The target is a prevent-host-death family protein from Thiotrichaceae: MQAFSIRDLREKSGELSRESEAGNPSLITRRGKPLMMTVPFTQHLVENGIHVALAEQLYCEGHVTLGRAAKIADMSYAEFAEYLSALNIAVVDYPPEELEDELNVLAQ

The starting design is an 85-residue minibinder: HRAQIRLVESLLKEAATLMLQVMRATTDQEVIKDLGGRVMTNRKLFDAFLADPGLSDQEEKEALDVLEREVRKAIDALEAFLASQ

The predicted pose of the binder on its target:
């Protein structure tokens, strides 16, 4: 996750936009302290709300633990883990040959 | 927790073996996507859980309980599909 100062919003908006288009949240700092975060505007955000979308994004990118992400989402640990399980079922798409290869590795 | 980790790993291997059988039994892409997705999503969460250095003992227990439950549900669905063939 890339950090931008509040002054960078004026001068580096292109870099901020590029990070968001790449699916990356950004941290905005003021005087070296965290002030706010950007969340890429995706279909996931629209469907699930900002707290859940942010928690998922931060977790998937390795910025927070699963437990911290659950707190950000305002969910119990079990609820958040179950949510991620259900969400990935809905969005996982493997061509048959890739799925079969992965299953063969897992089955060993 | 080590015993439960080995249990979930074993269940994931069983689910993968069953899913390979499902793929031989059908070409229905909606079935393959649904059942295969359940197996691979839980494998992905299991791997992410194992890689998480910051989980408390309680959080590990909760995650493993969910993973065990979700993988068993996937196995049940896979078996039900195969029995219906």
């Amino acid at each position: 996750m890339q950090a931008f100062s509040i002054r960078d919003l004026r001068e580096k908006s292109g870099e901020l936009s590029r990070e968001s288009e790449a699916g990356n949240p950004s941290l905005i700092t003021r005087r070296g302290k965290p002030l706010m975060m950007t969340v890429p505007f995706t279909q996931h955000l629209v469907e699930n709300g900002i707290h859940v979308a942010l928690a998922e994004q931060l977790y998937c990118e390795g910025h927070v633990t699963l437990g911290r992400a659950a707190k950000i989402a305002d969910m119990s640990y079990a609820e958040f883990a179950e949510y991620l399980s259900a969400l990935n079922i809905a969005v996982v798409d493997y061509p048959p040959e890739e799925l079969e290869d992965e299953l063969n590795v897992l089955a060993q | 927790h080590r015993a439960q980790i080995r249990l979930v790993e074993s269940l994931l291997k069983e689910a993968a073996t069953l899913m390979l059988q499902v793929m031989r039994a059908t070409t229905d892409q909606e079935v393959i996507k649904d059942l295969g997705g359940r197996v691979m999503t839980n494998r992905k969460l299991f791997d992410a859980f194992l890689a998480d250095p910051g989980l408390s003992d309680q959080e590990e227990k909760e995650a493993l309980d969910v993973l065990e439950r979700e993988v068993r549900k996937a196995i049940d669905a896979l078996e039900a599909f195969l029995a219906s063939q």

The site is mostly helical. Binder helix 1 lies along target residues L99 to Q108, helix 2 crosses target L84, S85, N88 and Y94, and helix 3 meets target Y77, A78 and E82. All structures and outcomes here are computed predictions, with nothing measured in a laboratory. Each mutant of the binder is made from, and compared with, the best design so far, called the reference.

What does R43→K do, given that this helix 2 arginine forms a salt bridge with target E102 and rests on target L106? Predicted binding is improved, and the mutant becomes the reference. Lysine keeps the L106 contact without the bridge, so that ion pair appears dispensable, though the contacts do not explain the gain.

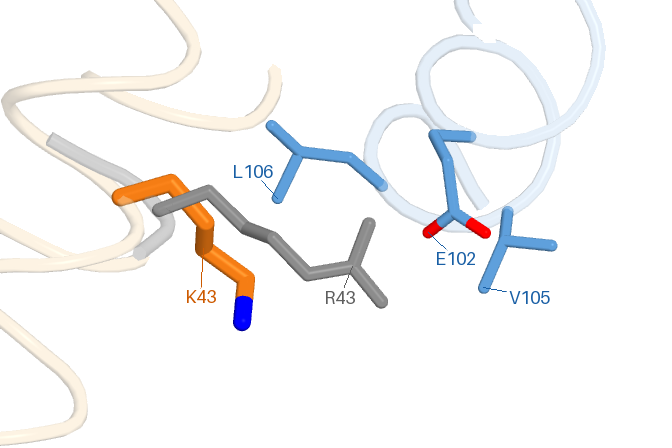
R43→K near target E102 and L106, with the old side chain gray, the new one orange and target residues blue. Throughout, dashed lines are the polar contacts of just the one model drawn; the text goes by what most predictions agree on, which may be fewer bonds.

How does L45→E fare, where the helix 2 leucine sits against target L66, L84 and S85? It is predicted to be very harmful. Glutamate hydrogen-bonds to target Y59 but leaves L84 and S85, and backbone bonds to target N88 disappear. This largely nonpolar patch probably makes a charge costly to bury.

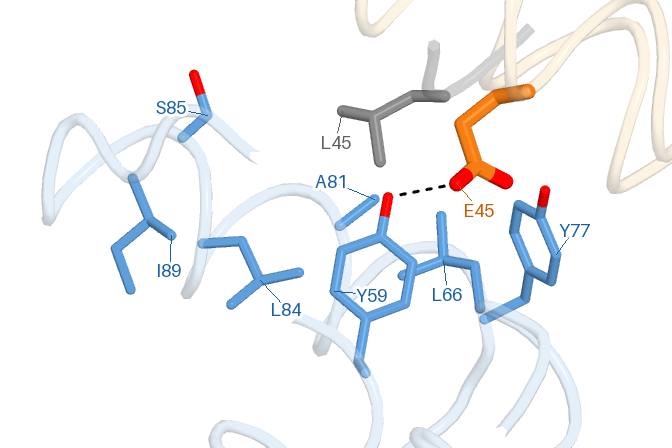
L45→E among target Y59, L66, L84 and S85.

What if the same leucine changes by L45→F, together with G36→Q at a helix 2 glycine that grazes target L99? The mutant is a far poorer predicted binder. No reliable arrangement of the complex emerges. Either larger side chain could crowd the interface.

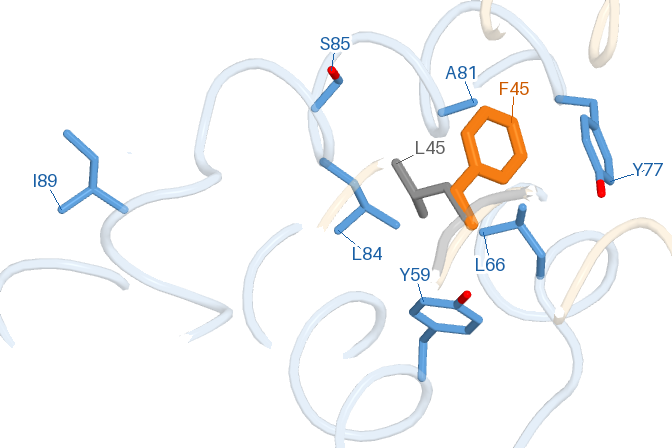
L45→F beside target L66, L84 and S85.

Do A3→E in helix 1 and E60→K in helix 3 matter, when neither original residue steadily touches the target? Together they reduce predicted binding. The new residues also lack steady contacts, yet binder R38 and T41 lose hydrogen bonds to target N88. The effect seems indirect, and its cause is unclear.

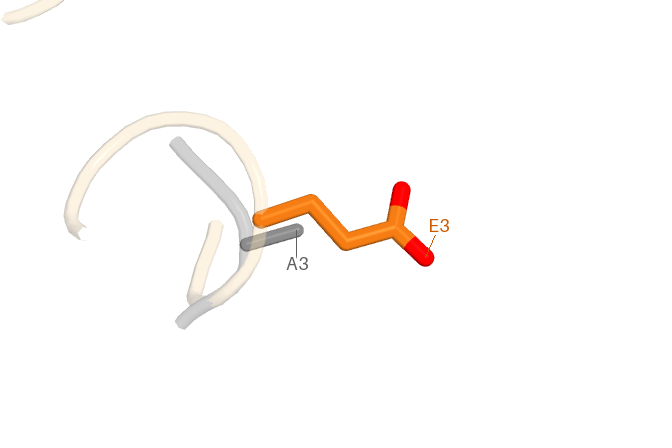
A3→E, with no target residue near enough to draw.

What follows from Q29→F and T41→L in helix 2? Q29 skims target P96, while T41 hydrogen-bonds to target N88 and the backbone of target I89 and A90. The pair is predicted to destabilize the complex. F29 settles on P96 and L41 reaches target V92, but the threonine's bonds vanish, as does a salt bridge from binder K44 to target D93. Losing the hydroxyl may outweigh the added packing.

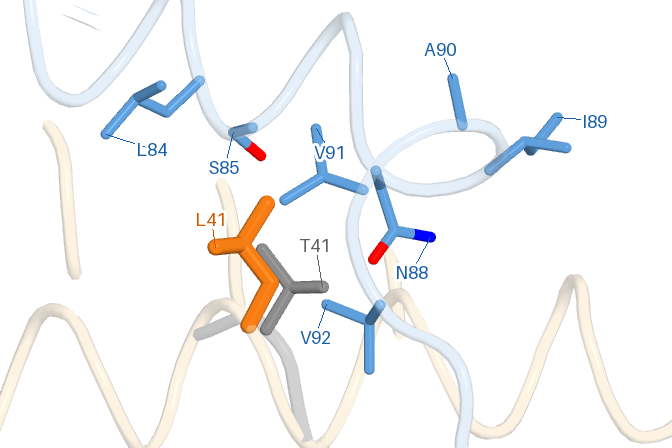
T41→L near target N88, I89, A90 and V92.

How do M40→Y and K43→I affect helix 2, where methionine contacts target Y94 and L99 and lysine contacts target L106? Predicted binding is sharply reduced. The binder cannot be placed with confidence. A rigid ring and a branched side chain may fit less well than the flexible originals, but their effects cannot be separated.

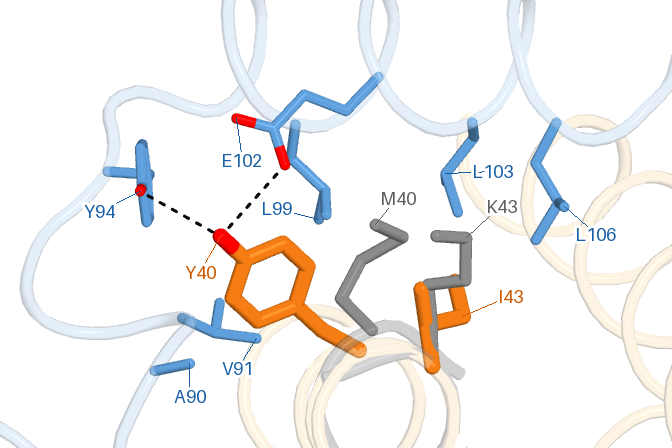
M40→Y and K43→I near target Y94, L99, E102 and L106.

What about T17→I in helix 1 and K33→I in helix 2, whose original residues brush target A107 and target N88 and V91, respectively? This mutant is a poorer predicted binder. I17 packs against A107, I33 only skims V91, and target N88 gains a hydrogen bond from binder D34 while losing one from binder T41. These mixed shifts offer no clear explanation.

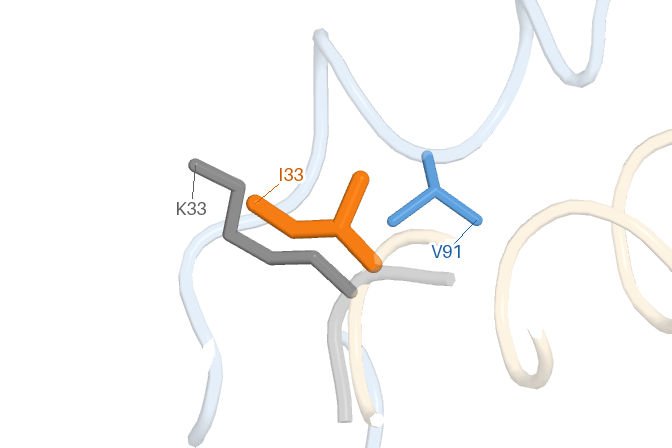
K33→I beside target V91.

What happens with L45→P, at the leucine facing target L66, L84 and S85? The substitution is predicted to destabilize the complex greatly. No dependable binding mode remains. Proline lacks the backbone NH that a helix uses for hydrogen bonding, so it probably distorts helix 2 besides removing leucine's packing.

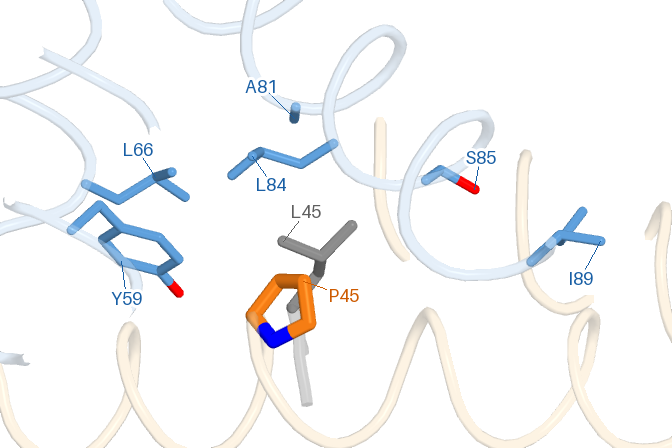
L45→P near target L66, L84 and S85.

How do A16→G and I32→Y compare with the reference, where A16 in helix 1 nestles against target L106 and A107 and I32 in helix 2 just reaches target L99? They are predicted to be harmful. Y32 packs against target P96 and L99, but G16 makes only glancing contacts, and hydrogen bonds to target N88 are lost. Glycine may loosen both the fit and the helix.

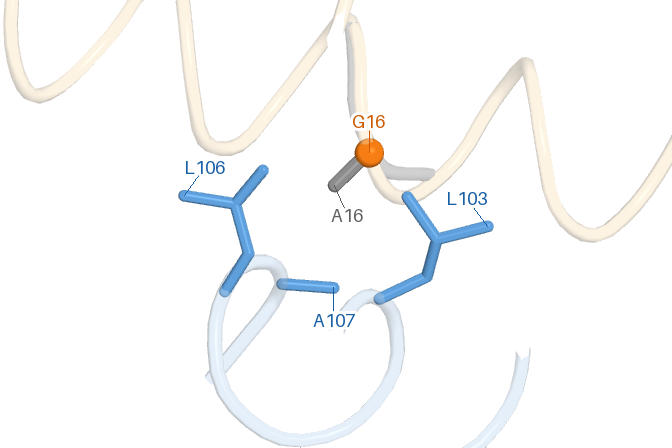
A16→G opposite target L103, L106 and A107.

What comes of K33→R and R38→M in helix 2, where K33 lightly touches target N88 and V91 and R38 has a backbone hydrogen bond to N88? The mutant is a better predicted binder, and both substitutions carry forward. R33 lies against V91, M38 keeps the backbone bond, and binder K44 gains contact with target Y59. Arginine's longer reach may contribute, though this pair alone cannot show it.

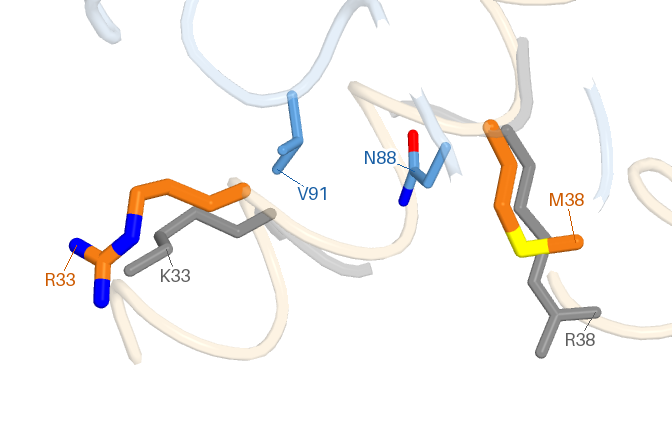
K33→R and R38→M with target N88 and V91.

What is the effect of G36→F and F49→L, at helix 2 residues in faint contact with target L99 and Y77, respectively? Predicted binding is greatly reduced. F36 engages target Y94, L99 and L103, while L49 grazes target L66. Binder M40 loses L99 and binder M23 loses target E100, suggesting that the new ring displaces existing packing.

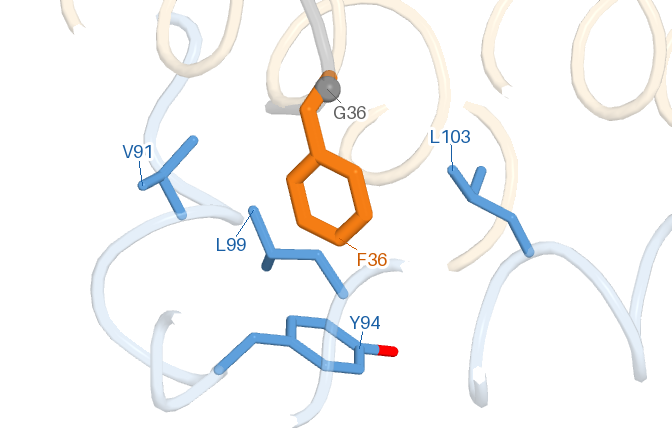
G36→F among target Y94, L99 and L103.

How does K43→I fare alongside A63→V in helix 3, when the originals rest on target L106 and Y77, respectively? The combination is predicted to be very harmful. Both contacts persist and others form, but binder K13 leaves target Q108 and binder T41 leaves target N88. Both new residues branch near the backbone, which suits helices poorly and may shift the fit.

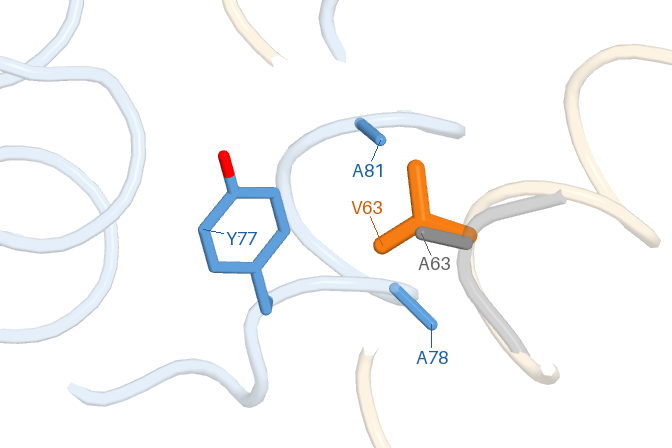
A63→V near target Y77, A78 and A81.

What if A16→M replaces the alanine against target L106 and A107, while N42→Y replaces a helix 2 asparagine hydrogen-bonded to target S85? The result is a much poorer predicted binder. Its placement is too uncertain to assign contacts. Either position may lack room for the added bulk.

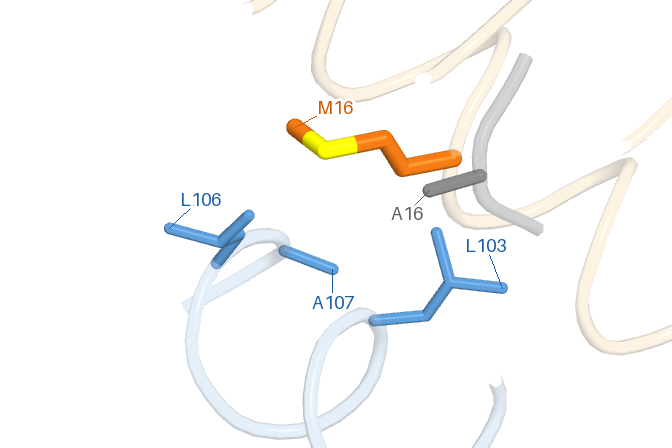
A16→M facing target L103, L106 and A107.

Does R33→K make a difference, now that arginine leans on target V91? Predicted binding is reduced. Lysine has no steady target contact, and binder K44 loses target I89. This single substitution supports a contribution from arginine in this reference.

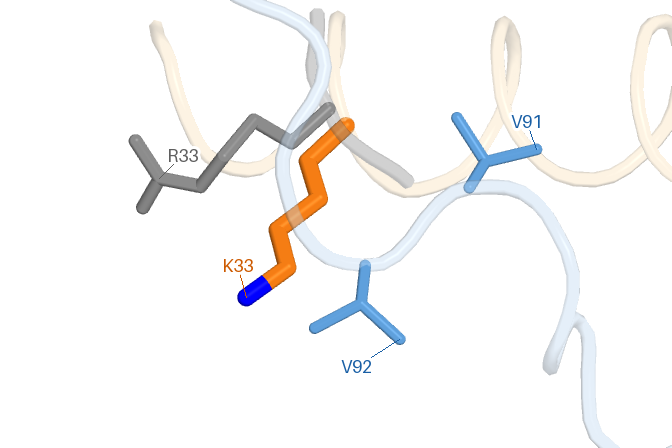
R33→K near target V91 and V92.

What do T17→L and D52→E bring, where T17 skims target A107 and D52, in a binder loop, hydrogen-bonds to the backbone of target G67? They are predicted to stabilize the complex, and both join the reference. L17 packs against A107, while E52 keeps the G67 bond and reaches target Y77. Binder F49 gains a backbone hydrogen bond to Y77, although binder N42 loses its bond to target S85. Longer side chains may improve packing at both ends of the site, but neither substitution is tested alone.

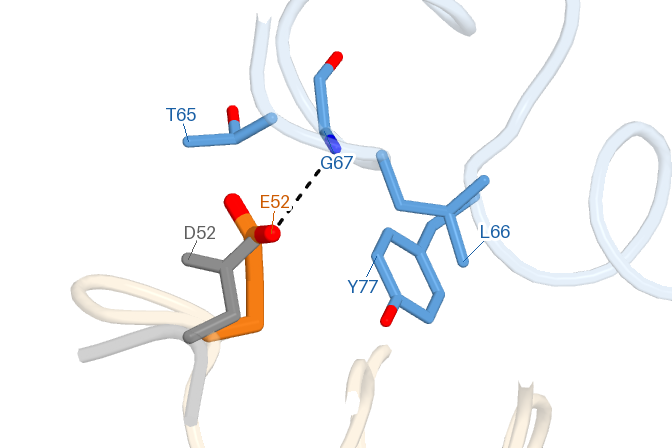
D52→E beside target G67 and Y77.

How does R33→K behave in this reference, where arginine still rests on target V91? It is predicted to be essentially harmless, and the reference keeps R33. Lysine only brushes target N88 and V91. Arginine's advantage seems to depend on context, perhaps mattering less once L17 and E52 are present.

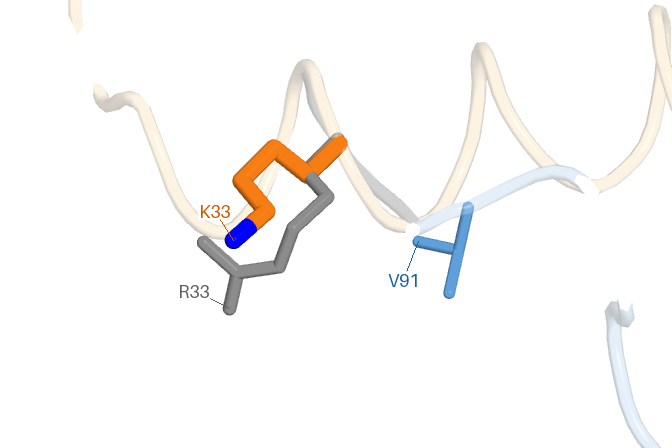
R33→K beside target V91.

The best design, a far better predicted binder than the start, carries T17→L, K33→R, R38→M, R43→K and D52→E: HRAQIRLVESLLKEAALLMLQVMRATTDQEVIRDLGGMVMTNKKLFDAFLAEPGLSDQEEKEALDVLEREVRKAIDALEAFLASQ

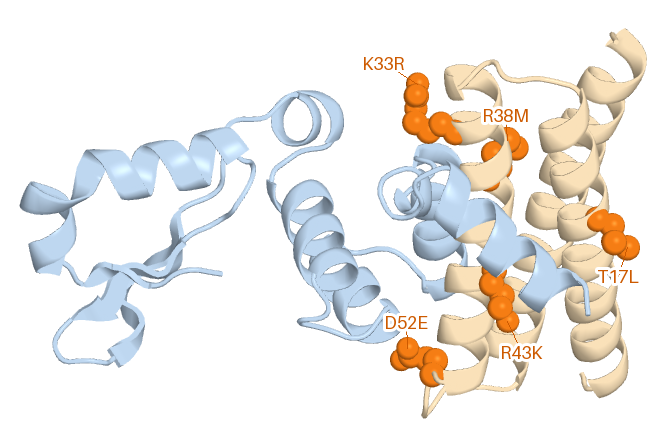
The final complex, with the target pale blue, the binder pale orange and side chains that differ from the start as orange spheres.

Against this target, the predictions favor a nonpolar face on binder helix 1, with a small A16 among L17, M19, L20 and M23, covering target L99 to A107. In helix 2, they favor flexible M40 against target Y94 and L99, hydrogen-bonding T41 beside target N88 to A90, and leucine at 45 against target L84 and S85. Lysine is preferred to arginine at binder position 43, while arginine at 33 helps in one background and matters little in another. Binder E52, L55 and A63 surround target Y77, and binder R69 pairs with target E82.

The clearest things to avoid are glutamate or proline at binder position 45. Paired substitutions also caution, less conclusively, against bulk at binder positions 16, 36, 40 and 42, glycine at 16, isoleucine at 43 and removal of the T41 hydroxyl. Overall, the predictions favor added packing that preserves the hydrogen bonds around target N88.